A tryptophan on a loop of the toxin CcdB, a bacterial poison of DNA gyrase, offered a broad aromatic surface to the antibody Fv examined here. Around it lay nonpolar side chains interspersed with charged ones.

Target sequence: MARFDIFRMGDALVLDCQADLLSDLPTRIVVPLLPKQKAPPAKKVLNPIFRIDQAEYVLATEFVACVDRRELGAWIGTLSHCERDVVGALNLLLTGF

Starting design: VH: EVQLVESGGGLVQPGGSLRLSCAASGFTDSNYEVNWVRQAPGKGLEWVGQIIVSGSGVTTHYAESVKGRFTISRDDSKNSLYLQMNSLKTEDTAVYYCARNEGYPISGFEYWGQGTTVTVSS VL: DIVMTQTPLSLSVTPGQPASISCKSSQSLTLYEEMTFLNWVLQKPGQSPQRLIYEASNRASGVPDRFSGSGSGTDFTLKISRVEAEDVGVYYCMQSYSPPTFGQGTKLEIK

Structure prediction before any mutation:
């Protein structure tokens, strides 16, 4: 099971993609969430689109980053029913499948 | 029907300890945020701390005025949250509320309990 | 910490007349020009607080449509188009952009 909390990081939203088993690490793997109207056109498997609150957000998977966990700001919520899409996007990025 | 009920308030001397409870019923979301808010007699609302329960675990944050003295914890088997208050001061005298939102914090504090009174006095 | 400043702190209104409360934050509460982390809370006399407005302008369930919220960034307003006797109480703005903080409160009374 992957953790899919949404955090504010500065002026951006990020999706926490760190596995729960590895939650003790001082770093987190995060992927930016961009409002659909401000994002480049979403690529099918690479950039899934999620509804958060009242708007659509694009997972900008190619901008995945490692951050110090202390850089994660306010908790915005948790993304439900996203594991297959998020894991699929990361697998495409990392392995090509 | 959802309900929040605070309990555990009372009279305590300075330097003492007290544990407040926030009992939740009727809520179905496994992801939630609970905030403790207090109100001193004749004063406004003051945020005390929060607990966030999500698929990634549990996170707590505290107001500077209570950090190191107050601890928020949960017991999922009893569907209850606790506010452990140590090293109490007279300025901690207040009505203590728990407030819960389900889903996103941008929706504010959706549900409020009735409050429990804490009096710190010699 | 984000400082929330309300004006006025006290308001006395004839029934049927409008009321307006201002709330200013020490930094922007609006993310992506889409999400606004500003809420209004009402505490009626002898009662616990209750949610009134969230996301600057959305009325909570059961809140009459004479209540409206507006604003973005750092400047926010709560308006009551026609004040009724049941509207007495203290109105707080509250931000949830960082660890929550409240304004000082605005006490609404009937003349």
């Amino acid at each position: 099971m992957a953790r899919f909390d949404i955090f504010r990081m500065g002026d951006a939203l990020v999706l926490d993609c760190q596995a729960d088993l590895l939650s003790d690490l001082p770093t987190r793997i995060v992927v930016p969430l961009l409002p659909k109207q401000k994002a480049p056109p979403a690529k099918k498997v690479l950039n899934p689109i999620f509804r958060i609150d009242q708007a659509e957000y694009v997972l900008a998977t190619e901008f995945v980053a490692c951050v110090d966990r202390r850089e994660l700001g306010a908790w915005i919520g948790t993304l439900s029913h996203c594991e297959r899409d998020v894991v699929g996007a990361l697998n495409l990025l990392l392995t090509g499948f | 029907e959802v309900q929040l009920v605070e309990s555990g308030g009372g009279l305590v001397q300075p330097g003492g300890s007290l544990r407040l409870s926030c009992a939740a019923s009727g809520f179905t979301d496994s992801n939630y945020e609970v905030n403790w808010v207090r109100q001193a007699p004749g004063k406004g609302l003051e945020w005390v701390g929060q607990i966030i329960v999500s698929g990634s675990g549990v996170t707590t944050h505290y107001a500077e005025s209570v950090k190191g003295r107050f601890t928020i914890s949960r017991d999922d088997s009893k569907n209850s949250l606790y506010l452990q208050m140590n090293s109490l001061k007279t300025e901690d005298t207040a009505v203590y509320y728990c407030a819960r939102n389900e889903g996103y914090p941008i929706s504010g504090f959706e549900y409020w309990g009735q409050g429990t009174t804490v009096t710190v006095s010699s | 910490d984000i400082v929330m400043t309300q004006t006025p702190l006290s308001l006395s209104v004839t029934p049927g007349q409008p009321a307006s409360i201002s709330c200013k934050s020490s930094q922007s509460l609006t993310l992506y020009e889409e999400m606004t982390f500003l809420n209004w809370v009402l505490q009626k006399p002898g009662q616990s607080p209750q949610r009134l407005i969230y996301e600057a302008s959305n009325r909570a369930s059961g809140v009459p449509d004479r209540f409206s919220g507006s604003g973005s960034g750092t400047d926010f307003t709560l308006k009551i188009s026609r004040v009724e006797a049941e509207d007495v109480g203290v109105y707080y703005c509250m931000q949830s952009y960082s660890p929550p903080t409240f304004g000082q409160g605005t006490k609404l009374e009937i003349k």

All structures and outcomes were computed, so statements about binding describe predicted interface quality, with no experiment behind them. Residues are numbered sequentially along each chain, not by an antibody scheme.

In the starting model, VH E33, I52 and P105 gathered around that tryptophan, target W75, while the first VL loop covered target L13, P35 and Y57. Each mutant was compared with the working design, the best sequence so far.

## Mutant 1: VL S98->Y

VL S98, in CDR-L3, only grazed target R8. There was reason to expect that changing it to tyrosine made binding weaker. The mutant could not be placed confidently on the target, so its contacts were unknown. The ring may have been too bulky for the position.

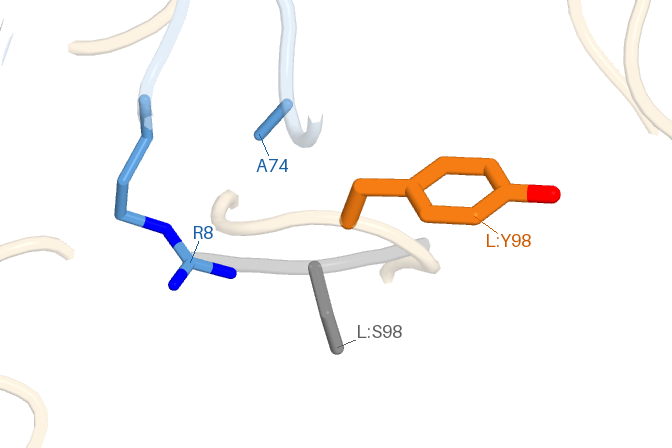
VL S98->Y overlaid on the earlier pose, with the old side chain gray, the new one orange, and target R8 and A74 blue. These views use one predicted model apiece and draw its polar contacts as dashes; a bond that most other predictions lack is treated as absent in the text.

## Mutant 2: VL Y32->N

VL Y32, in CDR-L1, lay against target A12, L13, P35 and Y57 and hydrogen-bonded to the backbone of target L13 and L33. With asparagine there, the predicted interaction lost strength against the working design. No reliable pose emerged. Asparagine can form hydrogen bonds, but it probably lacked the reach and packing surface of tyrosine.

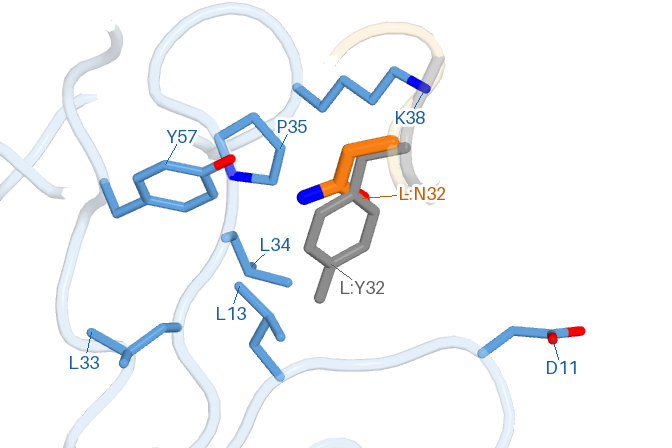
VL Y32->N overlaid on the earlier pose, near target L13, L33, P35 and Y57.

## Mutant 3: VH P105->D

VH P105, in CDR-H3, rested on target W75 and I76. With the working design as the baseline, aspartate lowered the predicted affinity. The binding geometry became uncertain. Proline both restrains a loop and supplies a compact nonpolar surface, and losing either property could have been costly.

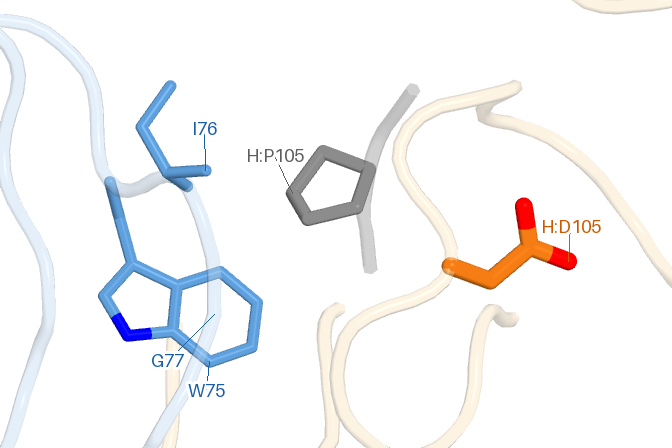
VH P105->D on the earlier pose, beside target W75, I76 and G77.

## Mutant 4: VL Y32->F

Phenylalanine kept the ring that VL Y32 set against target L13 and P35, but removed the hydroxyl that reached the target backbone. Modelled binding after this change deteriorated. No dependable complex was obtained. Since the two residues differ only by that hydroxyl, its hydrogen bonds probably helped anchor the loop.

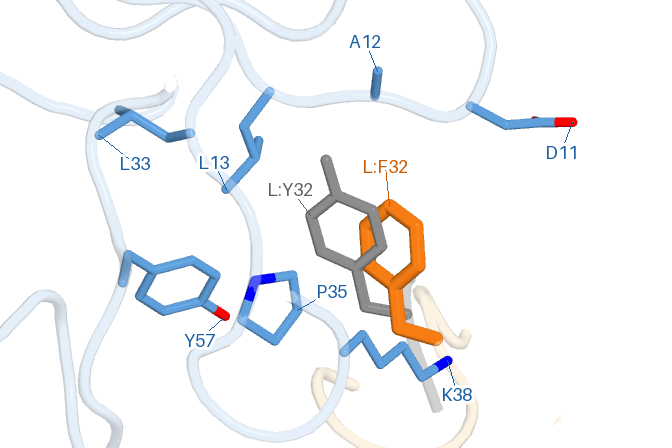
VL Y32->F on the earlier pose, among target A12, L13, L33, P35 and Y57.

## Mutant 5: VL Y32->V

Valine put a short, branched side chain where VL Y32 had spanned the patch around target L13 and Y57. As a result, predicted affinity decreased. The model gave no trustworthy placement. Nonpolar character alone was apparently insufficient where tyrosine had combined packing with hydrogen bonding.

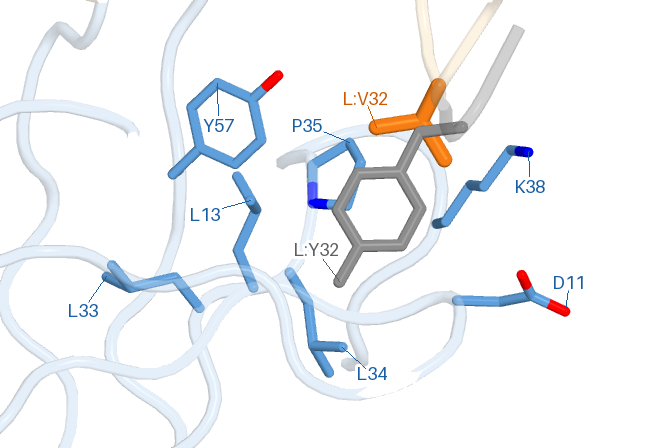
VL Y32->V on the earlier pose, with target L13, L33, P35 and Y57.

## Mutant 6: VH G55->D

VH G55, in CDR-H2, made no lasting contact with the target, although its neighbour VH S54 hydrogen-bonded to target D5. Changing the glycine to aspartate was expected to make binding weaker. The pose was unresolved, and contacts did not explain the loss. The loop may have needed a backbone conformation that glycine adopts more easily than other residues.

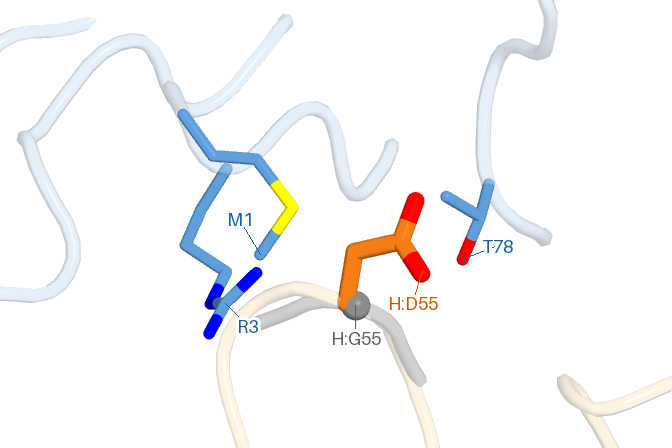
VH G55->D overlaid on the earlier pose, near target M1, R3 and T78.

## Mutant 7: VH P105->Y

Tyrosine placed an aromatic ring where VH P105 had met target W75 and I76. The modelled interaction lost strength against the working design. No clear arrangement of the partners was found. With both aspartate and tyrosine disfavored, the position seemed to depend on proline's compact shape or its hold on the backbone.

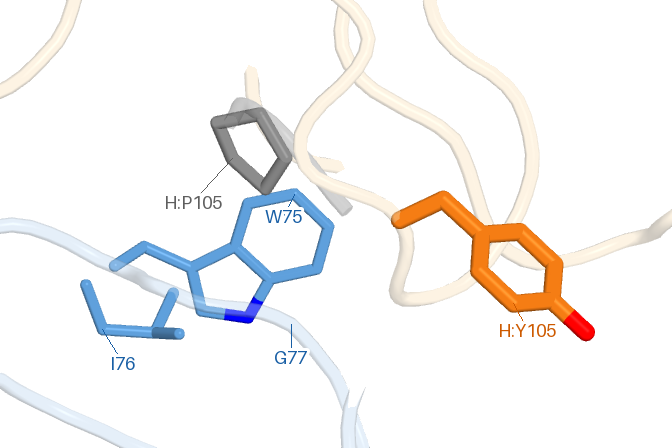
VH P105->Y on the earlier pose, beside target W75, I76 and G77.

## Mutant 8: VH G103->I

VH G103, in CDR-H3, had no consistent partner on the target. Relative to the working design, isoleucine there lowered the computed affinity. There was no reliable pose from which to read a cause. A branched side chain might have distorted the loop just ahead of VH Y104 and P105, which both touched the target.

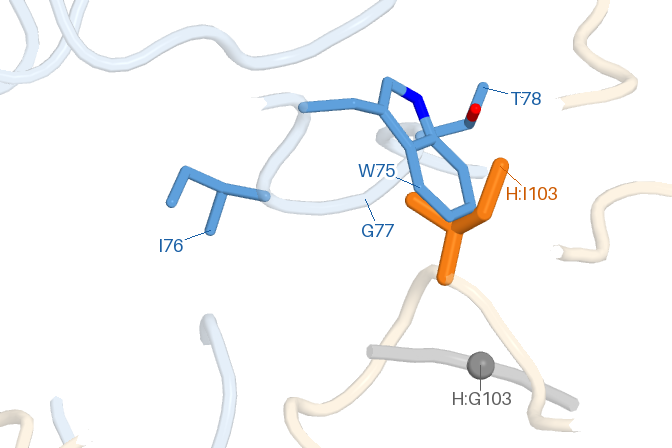
VH G103->I on the earlier pose, alongside target W75, I76, G77 and T78.

## Mutant 9: VH Y104->I

VH Y104, in CDR-H3, lay across target I52, D53 and G77. After its change to isoleucine, predicted binding deteriorated. The new contacts could not be assigned with confidence. A flat ring probably bridged these separate stretches of the target better than a shorter aliphatic group could.

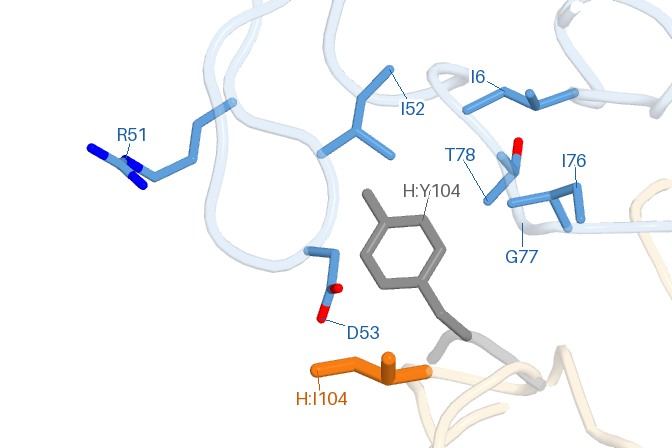
VH Y104->I, with target I52, D53, I76 and G77.

## Mutant 10: VH I106->N

VH I106, also in CDR-H3, brushed target D53. As a result of the change to asparagine, computed affinity decreased. The mutant had no well-defined pose, and so marginal a contact hardly explained the loss. Isoleucine may have supported the loop's own packing. The starting sequence remained the working design.

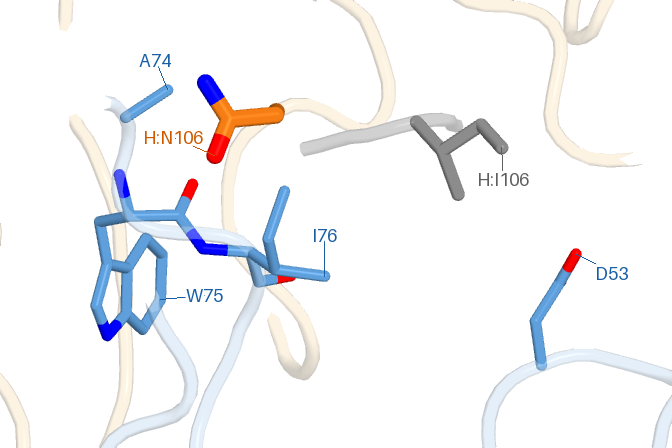
VH I106->N overlaid on the earlier pose, near target D53, W75 and I76.

## Mutant 11: VH G57->S

VH G57, in CDR-H2, formed no persistent contact with the target. There was reason to expect that serine there made binding much stronger.

The serine hydrogen-bonded to the backbone of target M1 and rested against target A2, while VH I106 settled more firmly onto target D53. A small hydroxyl-bearing side chain apparently secured the target's N-terminus without crowding it. The change was carried into the working design.

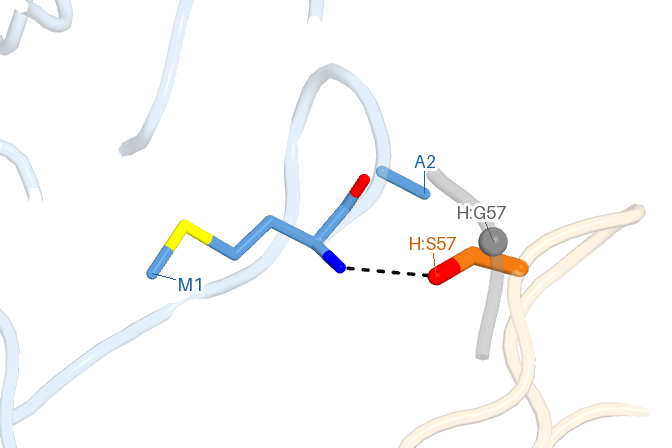
VH G57->S beside target M1 and A2.

## Mutant 12: VL Y97->W

VL Y97, in CDR-L3, leaned on target R8 and hydrogen-bonded to it through its own backbone. With tryptophan there, the predicted interaction gained strength over the working design.

The same contacts persisted, so no new partner accounted for the gain. Aromatic rings interact favorably with the positive charge of arginine, and the larger indole may have done so more effectively. This change was kept alongside VH G57->S.

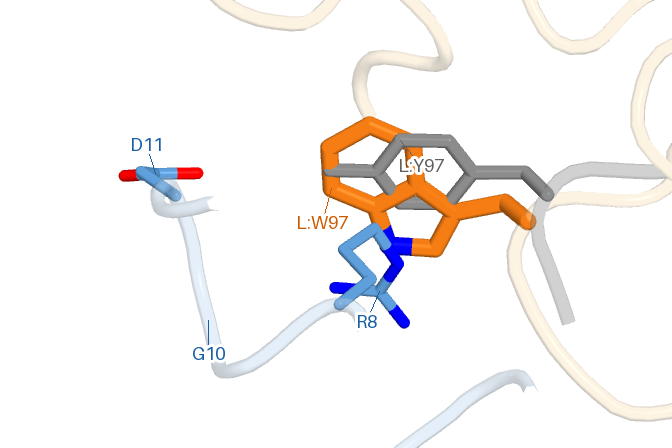
VL Y97->W, with target R8, G10 and D11.

## Mutant 13: VL Y54->Q

VL Y54, a framework residue, made only glancing contact with target Q54. With the updated working design as the baseline, glutamine greatly lowered the predicted affinity.

The new side chain found no stable partner on the target, the binder shifted, and VL L31 lost its contact with target A12. The tyrosine may therefore have helped position the binding loops, a role that its slight direct contact would not reveal.

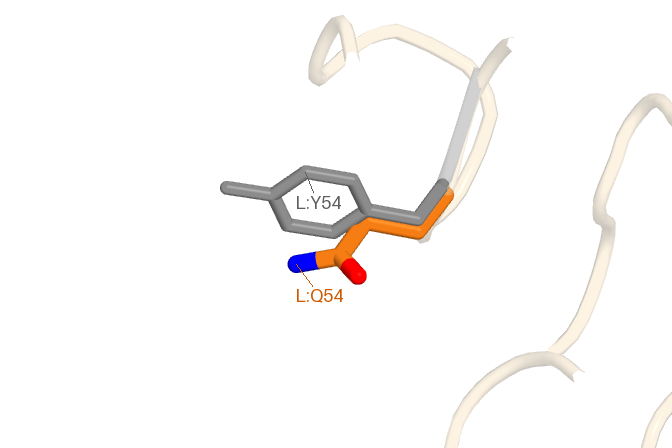
VL Y54->Q, with the old binder overlaid on the new pose and no target residue near enough to be drawn.

## Mutant 14: VH I52->W

VH I52, in CDR-H2, sat against target W75. After its change to tryptophan, modelled binding deteriorated sharply. No convincing pose remained. Target W75 was already flanked by VH E33 and P105, so there was probably too little room for another indole.

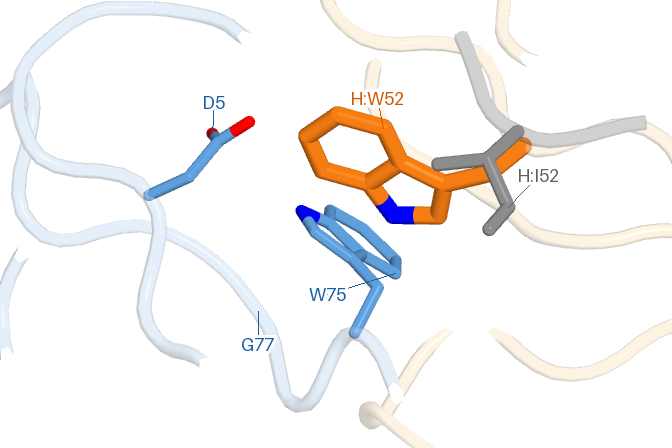
VH I52->W on the earlier pose, near target D5, W75 and G77.

## Mutant 15: VH Y32->D

VH Y32, in CDR-H1, lightly touched target W75. As a result of the change to aspartate, predicted affinity decreased steeply. The complex could not be modelled with confidence. The small original contact did not account for so large an effect, but the ring may have supported the loop, or a charge may have been unwelcome near the tryptophan.

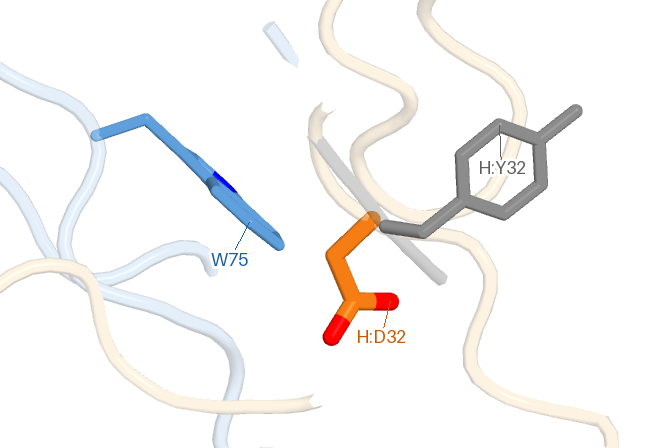
VH Y32->D overlaid on the earlier pose, beside target W75.

## Mutant 16: VL Y32->T

Threonine retained a hydroxyl where VL Y32 had bonded to the backbone of target L13 and L33, but carried it on a short side chain. This change was expected to make binding much weaker. The mutant's placement was uncertain, and its hydroxyl probably fell short of the target backbone. Together with asparagine, phenylalanine and valine, it suggested that the site needed both the ring and the hydroxyl at its tip.

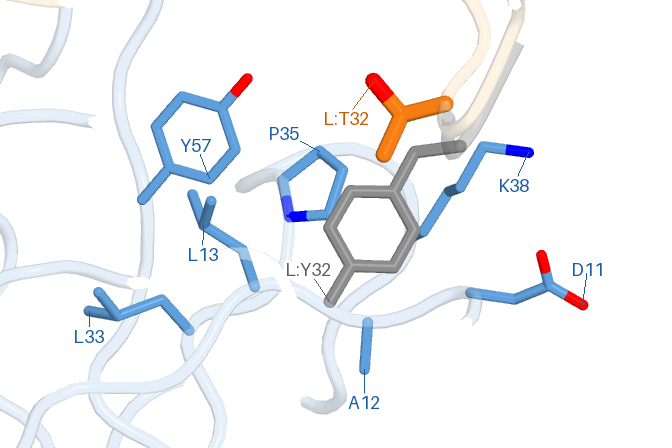
VL Y32->T on the earlier pose, among target A12, L13, L33, P35 and Y57.

## Mutant 17: VH E33->L

VH E33, in CDR-H1, held its acidic side chain against target W75. The modelled interaction of the leucine mutant gained strength over the working design.

Leucine lay against the same tryptophan. Burying a carboxylate costs favorable interactions with water, so a nonpolar side chain of similar size probably made the contact more cheaply. The change was retained.

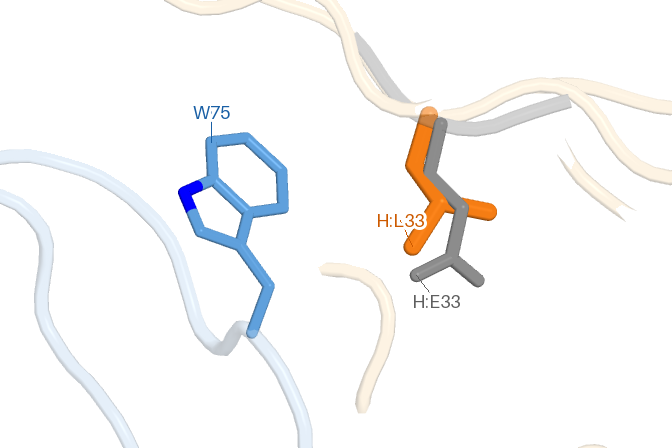
VH E33->L beside target W75.

## The resulting design

The best design overall carried VH E33->L/G57->S and VL Y97->W, and was predicted to bind far more strongly than the start.

Final design: VH: EVQLVESGGGLVQPGGSLRLSCAASGFTDSNYLVNWVRQAPGKGLEWVGQIIVSGSSVTTHYAESVKGRFTISRDDSKNSLYLQMNSLKTEDTAVYYCARNEGYPISGFEYWGQGTTVTVSS VL: DIVMTQTPLSLSVTPGQPASISCKSSQSLTLYEEMTFLNWVLQKPGQSPQRLIYEASNRASGVPDRFSGSGSGTDFTLKISRVEAEDVGVYYCMQSWSPPTFGQGTKLEIK

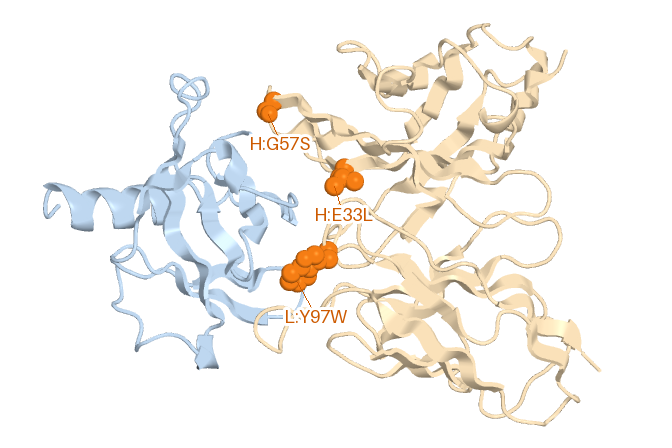
The whole final complex, with the target pale blue, the binder pale orange and the side chains that differ from the start as orange spheres.

Its interface was modelled with confidence. It also included a salt bridge from VL E33 to target K38, a hydrogen bond from VL E55 to target Q54, and contact between VH N31 and target T78, none of which could be credited to a single change.

Around target W75, the predictions favored nonpolar side chains of moderate size: VH L33, I52 and P105, with the ring of VH Y104 covering target I52 and I76. At the patch around target L13, they favored tyrosine at VL 32, which combined packing with hydrogen bonds to the target backbone. They also preferred tryptophan at VL 97 against target R8, and a small hydrogen-bonding serine at VH 57 by the target's N-terminus.

The predictions argued against large rings at VH 52, VH 105 and VL 98, and against acidic side chains at VH 32, 33 and 105, near target W75. They also favored keeping VH Y32, G55, G103 and I106 and VL Y54, which touched the target little but may have held the contacting residues in place.